# Changing a nanobody against a NUDIX hydrolase

The target was a NUDIX hydrolase from Alphaproteobacteria, or possibly one domain of it.

Target sequence: MLNFSRIRQSGILPFRVQDGELWVLLVTSLETQRWIVPKGRLEPGLTARESAEYEAFEEAGVAGRLETASIGSYRYKKRPEKGGAWCLVRVFPMGVEREFDEYPHAGLRTRKWMPIAEAAKTVDDAELGELILKFGESRGESI

The binder was a nanobody of 113 residues, numbered here sequentially rather than by an antibody scheme.

Starting sequence: QVQLQESGGGLVQPGGSLRLSCAASGTLADMYLLGWYRQAPGKERELVASIFDSGTALYAESVEGRFTISRDNVKNTLYLQMNSLKPEDTAMYYCRDEQTSSWGQGTQVTVSS

This is the structural model for those sequences.
Amino acid sequence: MLNFSRIRQSGILPFRVQDGELWVLLVTSLETQRWIVPKGRLEPGLTARESAEYEAFEEAGVAGRLETASIGSYRYKKRPEKGGAWCLVRVFPMGVEREFDEYPHAGLRTRKWMPIAEAAKTVDDAELGELILKFGESRGESI
Amino acid sequence: QVQLQESGGGLVQPGGSLRLSCAASGTLADMYLLGWYRQAPGKERELVASIFDSGTALYAESVEGRFTISRDNVKNTLYLQMNSLKPEDTAMYYCRDEQTSSWGQGTQVTVSS
């Protein structure tokens, strides 16, 4: 019954391979500066992938090759002052090809490239950390 | 910084067509993501269509199949072709450079029987 109250979101895991090492890009949330992936609510008329691509540019200033398959989903609960609803975020990997210095949320969010293991420890949501580790393992990372 | 100017709005009957233009002061080819938005009286401004520099276009469900966004880098102009217009398409239409968050002044589209 209460599971019908979940808010559905799309997210993107931007990644880069540099010198054989897998790096991912995280951003901070606007109000609490928590480390998250770029994400937002599904817009009417857009697919989850299209929403994620838009959010990648808006929130993190990145573009590239968005993969067709999601790596999974994670849950988090909004703070009580924001309604306290559960959100379900479906996450798509993006092989980053361009990184912009000017984009809508530049100066509002911090973005940071991290190795898989560091990124997994840095995110506040444990299920997101597990997704990041799973992504790394699927790409041959032993860290 | 980028200056945008819309034109091509007007009064049209239901089922009619209009083509909106957005002239840019900068080089359109260098702009990663451009969009058309609209605002009807008493409503919030909403995304109508977007086009990436690759030519990939995204459309709001309410206009898909009727509207076509395009860009002409030679004329340095963004377009919105609007076909099969309905009264609910009545709004002020704005173009936007998504990278700089620059807006045009808007052009009015009125669909009236």

The site on the target comprised helical residues Glu53, Tyr54 and Phe57, strand residues Ala63 and Arg98, and loop residues Glu43, Leu46, Phe100, Glu102, Tyr103 and Pro104. All structures, and all effects of changes on binding, were computed rather than measured. Each variant was made from the reference, the best design up to that point. The first reference was the starting nanobody, which could not be placed reliably on the target.

## D30S

With D30S, the nanobody was predicted to bind about as well as before. Serine removed a negative charge from CDR1, but the binder still had no well-defined position on the target. The change was not kept.

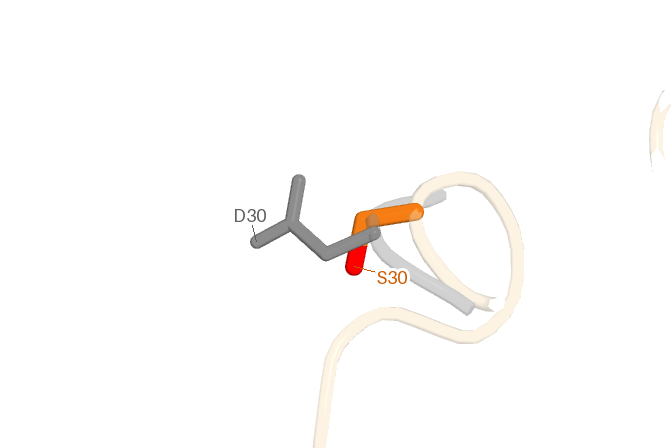
D30S is shown with no target residue near enough to draw; in these close-ups, old side chains are gray, new ones orange and target residues blue. Dashes in these pictures mark polar contacts in a single prediction; the description keeps to bonds found in a majority of the models.

## L33P, S50A and L58V

The L33P, S50A, L58V variant looked like a step backward in the prediction. Proline restricted the CDR1 backbone, while CDR2 lost a hydroxyl and had a leucine shortened. Neither design docked reliably, so contacts could not explain the decline.

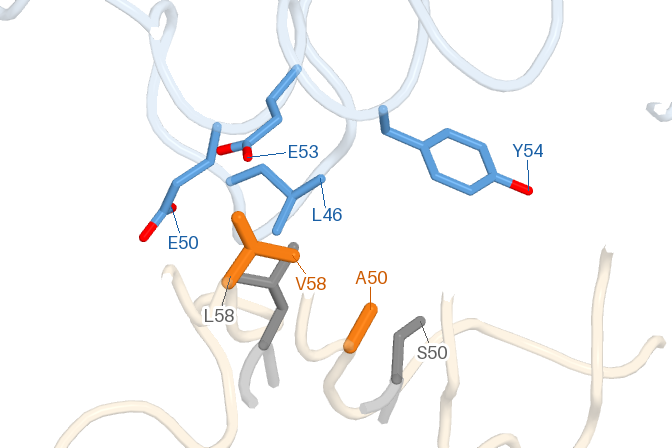
L58V and S50A are shown with target Leu46, Glu50, Glu53 and Tyr54.

## Y32L, D53N and Y59D

On this prediction, Y32L, D53N and Y59D together would make binding weaker. They removed aromatic rings from CDR1 and CDR2 and relocated a negative charge within CDR2. With no dependable model of either complex, the cause remained unknown, and the starting design stayed the reference.

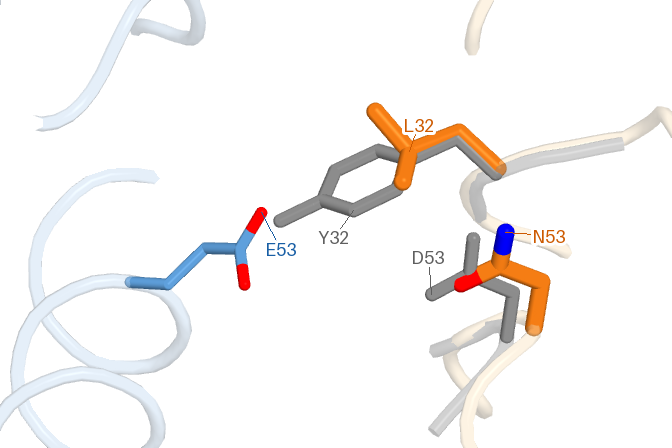
Y32L and D53N are shown near target Glu53, with the old binder laid onto the new pose.

## D30S, S50N and Q99N

The variant combining D30S, S50N and Q99N behaved as a greatly improved binder in the calculation, and became the reference. A well-defined interface appeared for the first time. In CDR1, Ser30 rested against target Phe100, and in CDR2, Asn50 grazed target Tyr54. In CDR3, Asn99 lay against target Phe57 and hydrogen-bonded to the backbone of target Glu102, while its own backbone paired with that of target Tyr103.

Asparagine is one carbon shorter than glutamine and may have let the two backbones approach. No single change could be credited, however, although D30S alone had already proved insufficient.

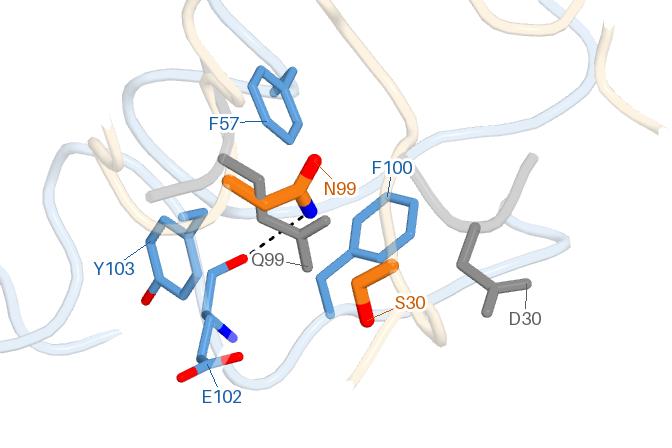
Q99N and D30S are shown with target Phe57, Phe100, Glu102 and Tyr103.

## Y32H

The predicted interaction suffered badly with Y32H. Tyr32 in CDR1 had nestled among target Phe57, Ala63, Arg98 and Phe100; with histidine, the complex was no longer well defined. The smaller, more polar ring probably filled this largely nonpolar patch less well.

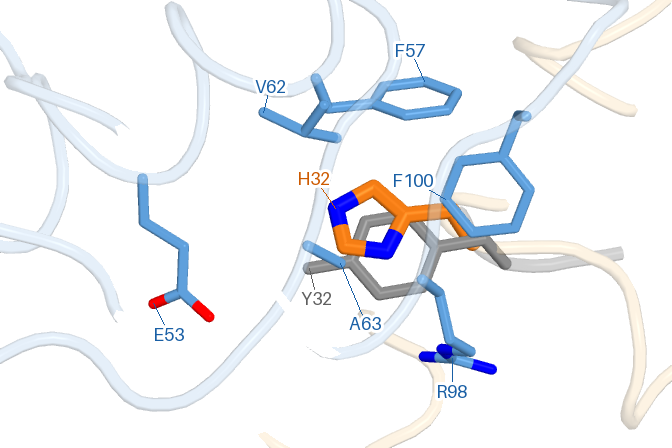
The Y32H variant is laid onto the earlier pose, beside target Glu53, Phe57, Val62, Ala63, Arg98 and Phe100.

## S30W

S30W made the nanobody bind far worse in the model. Ser30 had touched target Phe100, and tryptophan left the binding arrangement uncertain. An aromatic neighbour might seem to invite another ring, but there may have been too little room for one.

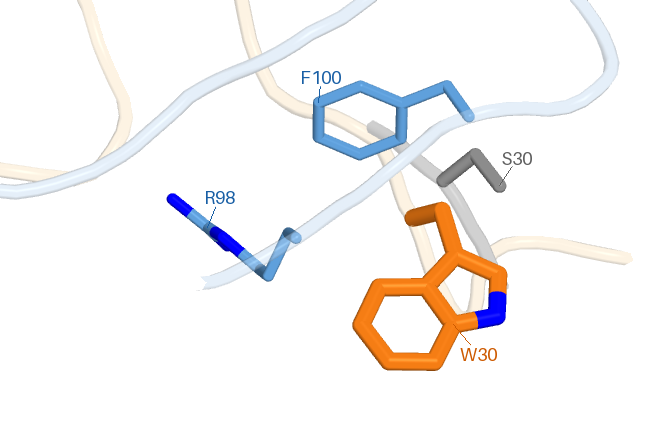
S30W is shown with target Arg98 and Phe100.

## L33Y, L58P and E98S

The L33Y, L58P, E98S variant looked like a large predicted setback and could not be placed reliably. Binder Leu33 had contacted target Tyr54 and Phe57, Leu58 had contacted target Leu46 and Glu50, and Glu98 had leaned on target Phe57. Added bulk, a constrained backbone or a shortened side chain could each have been responsible.

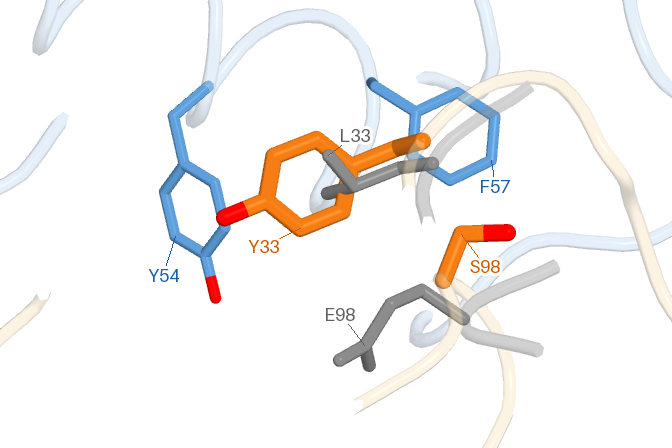
L33Y and E98S are shown with target Tyr54 and Phe57.

## E98D

By this calculation, E98D would make binding much weaker. Glu98 in CDR3 had lain against target Phe57, and with aspartate no clear docking remained. Since the charge was unchanged, length probably mattered: glutamate's extra methylene can meet a ring while holding the carboxylate farther away.

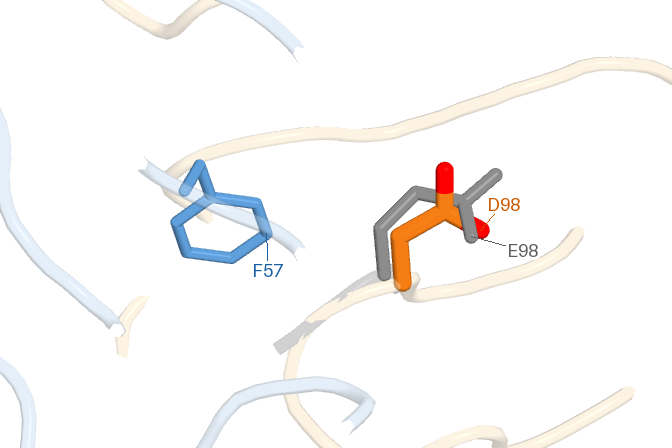
E98D is shown with target Phe57.

## F52W

Variant F52W behaved as a severely compromised binder in the prediction. Phe52 in CDR2 had only brushed target Glu53 and Tyr54, yet tryptophan unsettled the whole complex. Those light contacts did not explain so large a loss, though the bigger ring may have crowded the target helix.

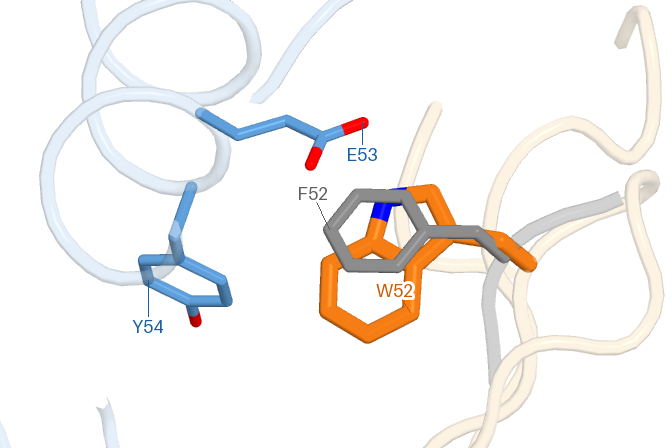
F52W is shown with target Glu53 and Tyr54.

## L58K

The modelled interaction benefited from L58K, and this variant became the reference. Leu58 in CDR2 had rested on target Leu46 and Glu50. Lysine kept the Leu46 contact, formed a salt bridge with target Glu43, and met target Tyr54 through both packing and a backbone hydrogen bond. Its hydrocarbon stem and charged tip seemed to suit a surface where nonpolar and acidic groups adjoin.

Elsewhere, binder Asn50 gained a hydrogen bond to target Tyr54 and Phe52 reached target Phe57, while Ser30 slipped away from target Phe100.

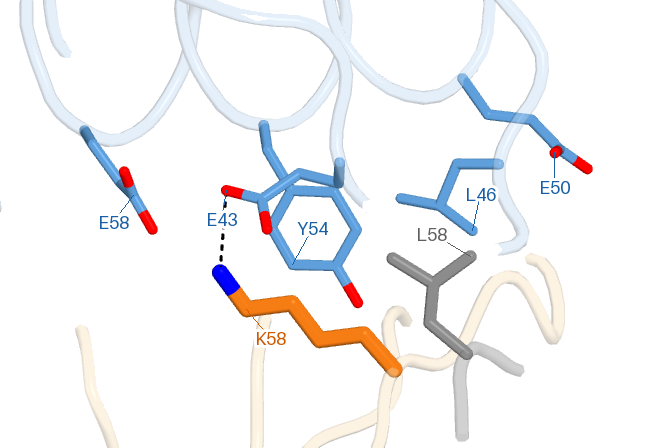
L58K is shown with target Glu43, Leu46, Glu50, Tyr54 and Glu58.

## T56R

T56R made the nanobody a better predicted binder and was carried into the reference. Thr56 in CDR2 had only skimmed target Glu50, Glu53 and Tyr54. The longer, positive arginine formed a salt bridge with target Glu53. This gain apparently outweighed two losses: the contact between binder Phe52 and target Phe57, and the backbone hydrogen bond from binder Lys58 to target Tyr54.

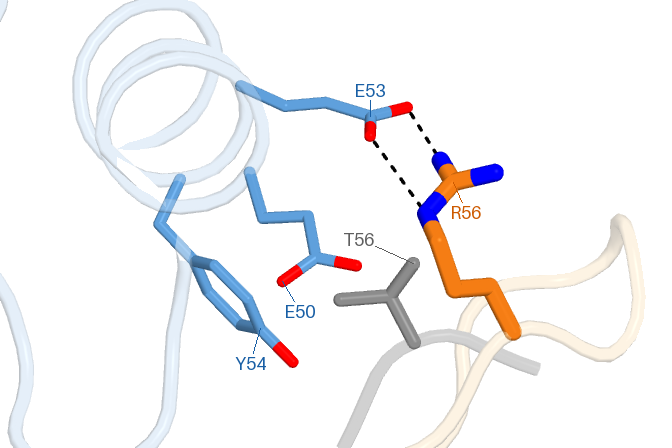
T56R is shown with target Glu50, Glu53 and Tyr54.

## K58F

The K58F variant looked like a major step backward in the model, with no dependable docking. Lys58 had paired with target Glu43 and lain against target Tyr54. Phenylalanine could not form the salt bridge, but uncharged leucine had supported an earlier complex, so the rigid, bulky ring probably also fitted poorly.

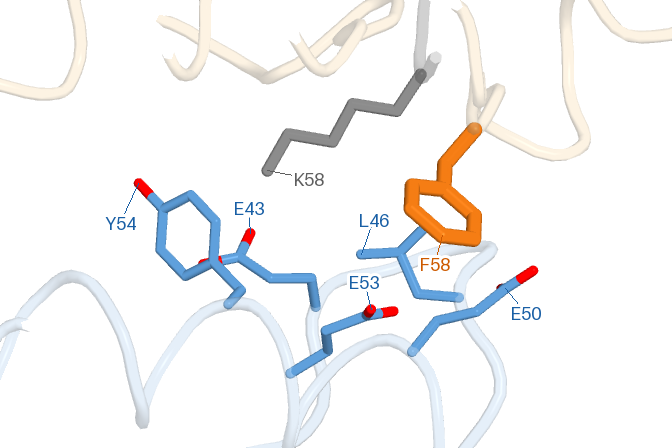
K58F is shown with target Glu43, Leu46, Glu50, Glu53 and Tyr54.

## L33F, D53L and N99E

Together, L33F, D53L and N99E were predicted to make binding far weaker, and the interface became undefined. Binder Leu33 had sat against target Tyr54 and Phe57. Asp53 in CDR2 had formed a salt bridge with target Arg98, which leucine could not replace. Glutamate at 99 lacked the amide that had probably bonded to the backbone of target Glu102. These effects could not be separated.

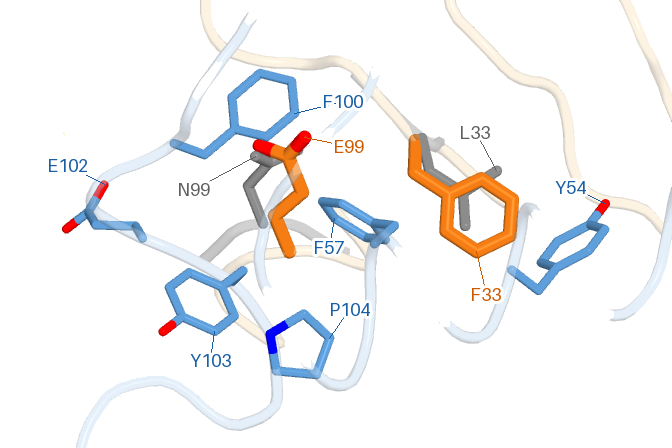
The variant containing N99E and L33F is laid onto the earlier pose, beside target Tyr54, Phe57, Phe100, Glu102, Tyr103 and Pro104.

## Y32M, F52L and D53W

The Y32M, F52L, D53W variant behaved as a much poorer binder in the calculation, with no settled position. It gave up the Tyr32 ring beside target Phe57 and Phe100, the Phe52 ring against target Glu53 and Tyr54, and the charge that paired with target Arg98. Hydrophobic replacements apparently did not compensate, though the share of each was unknown.

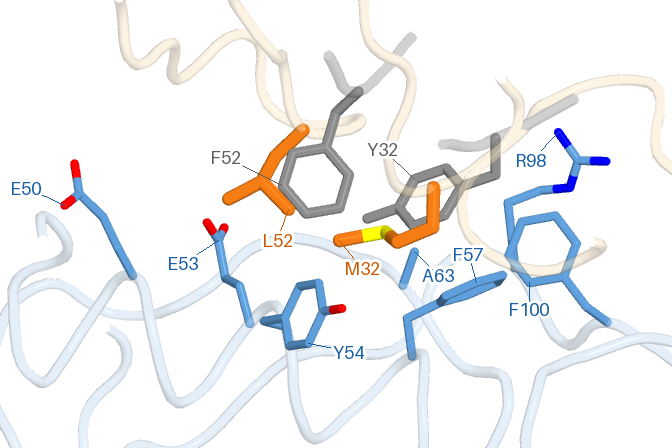
Y32M and F52L are shown with target Glu50, Glu53, Tyr54, Phe57, Ala63, Arg98 and Phe100.

## Y32L, L33I and D53E

The computed interaction suffered greatly with Y32L, L33I and D53E, and no reliable complex remained. Isoleucine kept the size of binder Leu33 beside target Tyr54 and Phe57, and glutamate kept the charge facing target Arg98, but both altered the geometry. Losing the Tyr32 ring might alone have sufficed, so the two milder changes could not be judged.

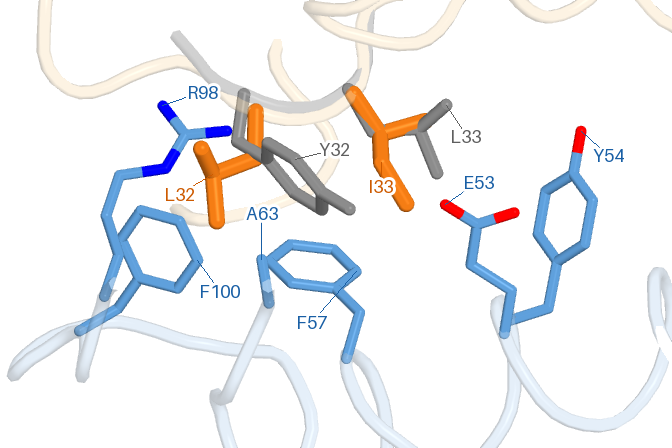
The variant containing Y32L and L33I is laid onto the earlier pose, beside target Glu53, Tyr54, Phe57, Ala63, Arg98 and Phe100.

## Y32W, F52L and E98Y

Y32W, F52L and E98Y made the nanobody bind far worse in the prediction, leaving its placement uncertain. Binder Tyr32 and Glu98 had both touched target Phe57, and enlarging both may have crowded it. The loss of the Phe52 ring from target Glu53 and Tyr54 could also have contributed.

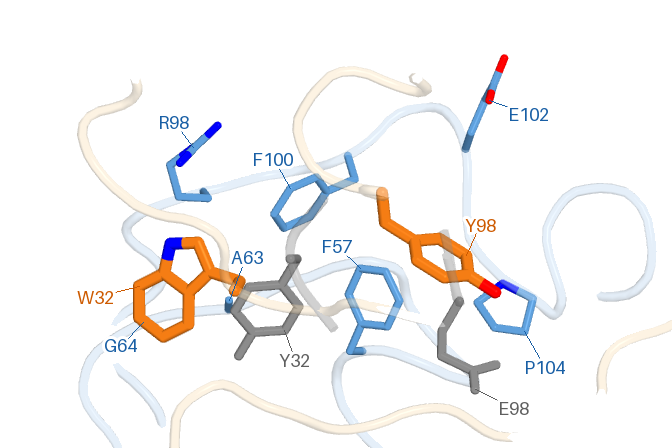
Y32W and E98Y are shown with target Phe57, Ala63, Gly64, Arg98, Phe100, Glu102 and Pro104.

## The resulting design

The best design carried D30S, S50N, T56R, L58K and Q99N. It was predicted to bind far better than the starting nanobody, through a well-defined interface.

Final sequence: QVQLQESGGGLVQPGGSLRLSCAASGTLASMYLLGWYRQAPGKERELVANIFDSGRAKYAESVEGRFTISRDNVKNTLYLQMNSLKPEDTAMYYCRDENTSSWGQGTQVTVSS

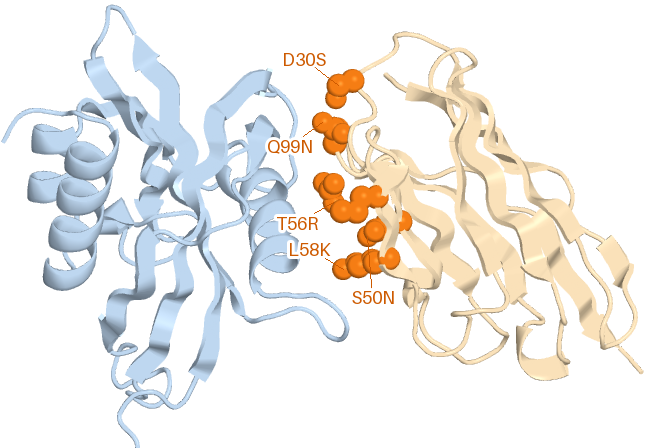
The final complex is shown with the target in pale blue, the binder in pale orange and the side chains that differ from the start as orange spheres.

## What the target wants from a binder

The predictions favored a close fit around target Tyr54 and Phe57. On the binder, this meant tyrosine at 32, leucine at 33, phenylalanine at 52 and the full length of glutamate at 98, with a small serine at 30 beside target Phe100. Asparagines supplied hydrogen bonds, from position 50 to target Tyr54 and from position 99 to the backbone of the loop containing target Glu102 and Tyr103.

They also favored complementary charges in CDR2. Long, positive side chains at 56 and 58 paired with target Glu53 and Glu43, and each improved predicted binding as a single change. Aspartate at 53 paired with target Arg98, although this residue, like those at 33, 50 and 99, was never changed alone.

The clearest things to avoid, on these predictions, were tryptophan at 30 or 52, phenylalanine at 58, histidine at 32 and aspartate at 98. Even where chemistry was similar, the modelled interface appeared sensitive to side-chain size and shape.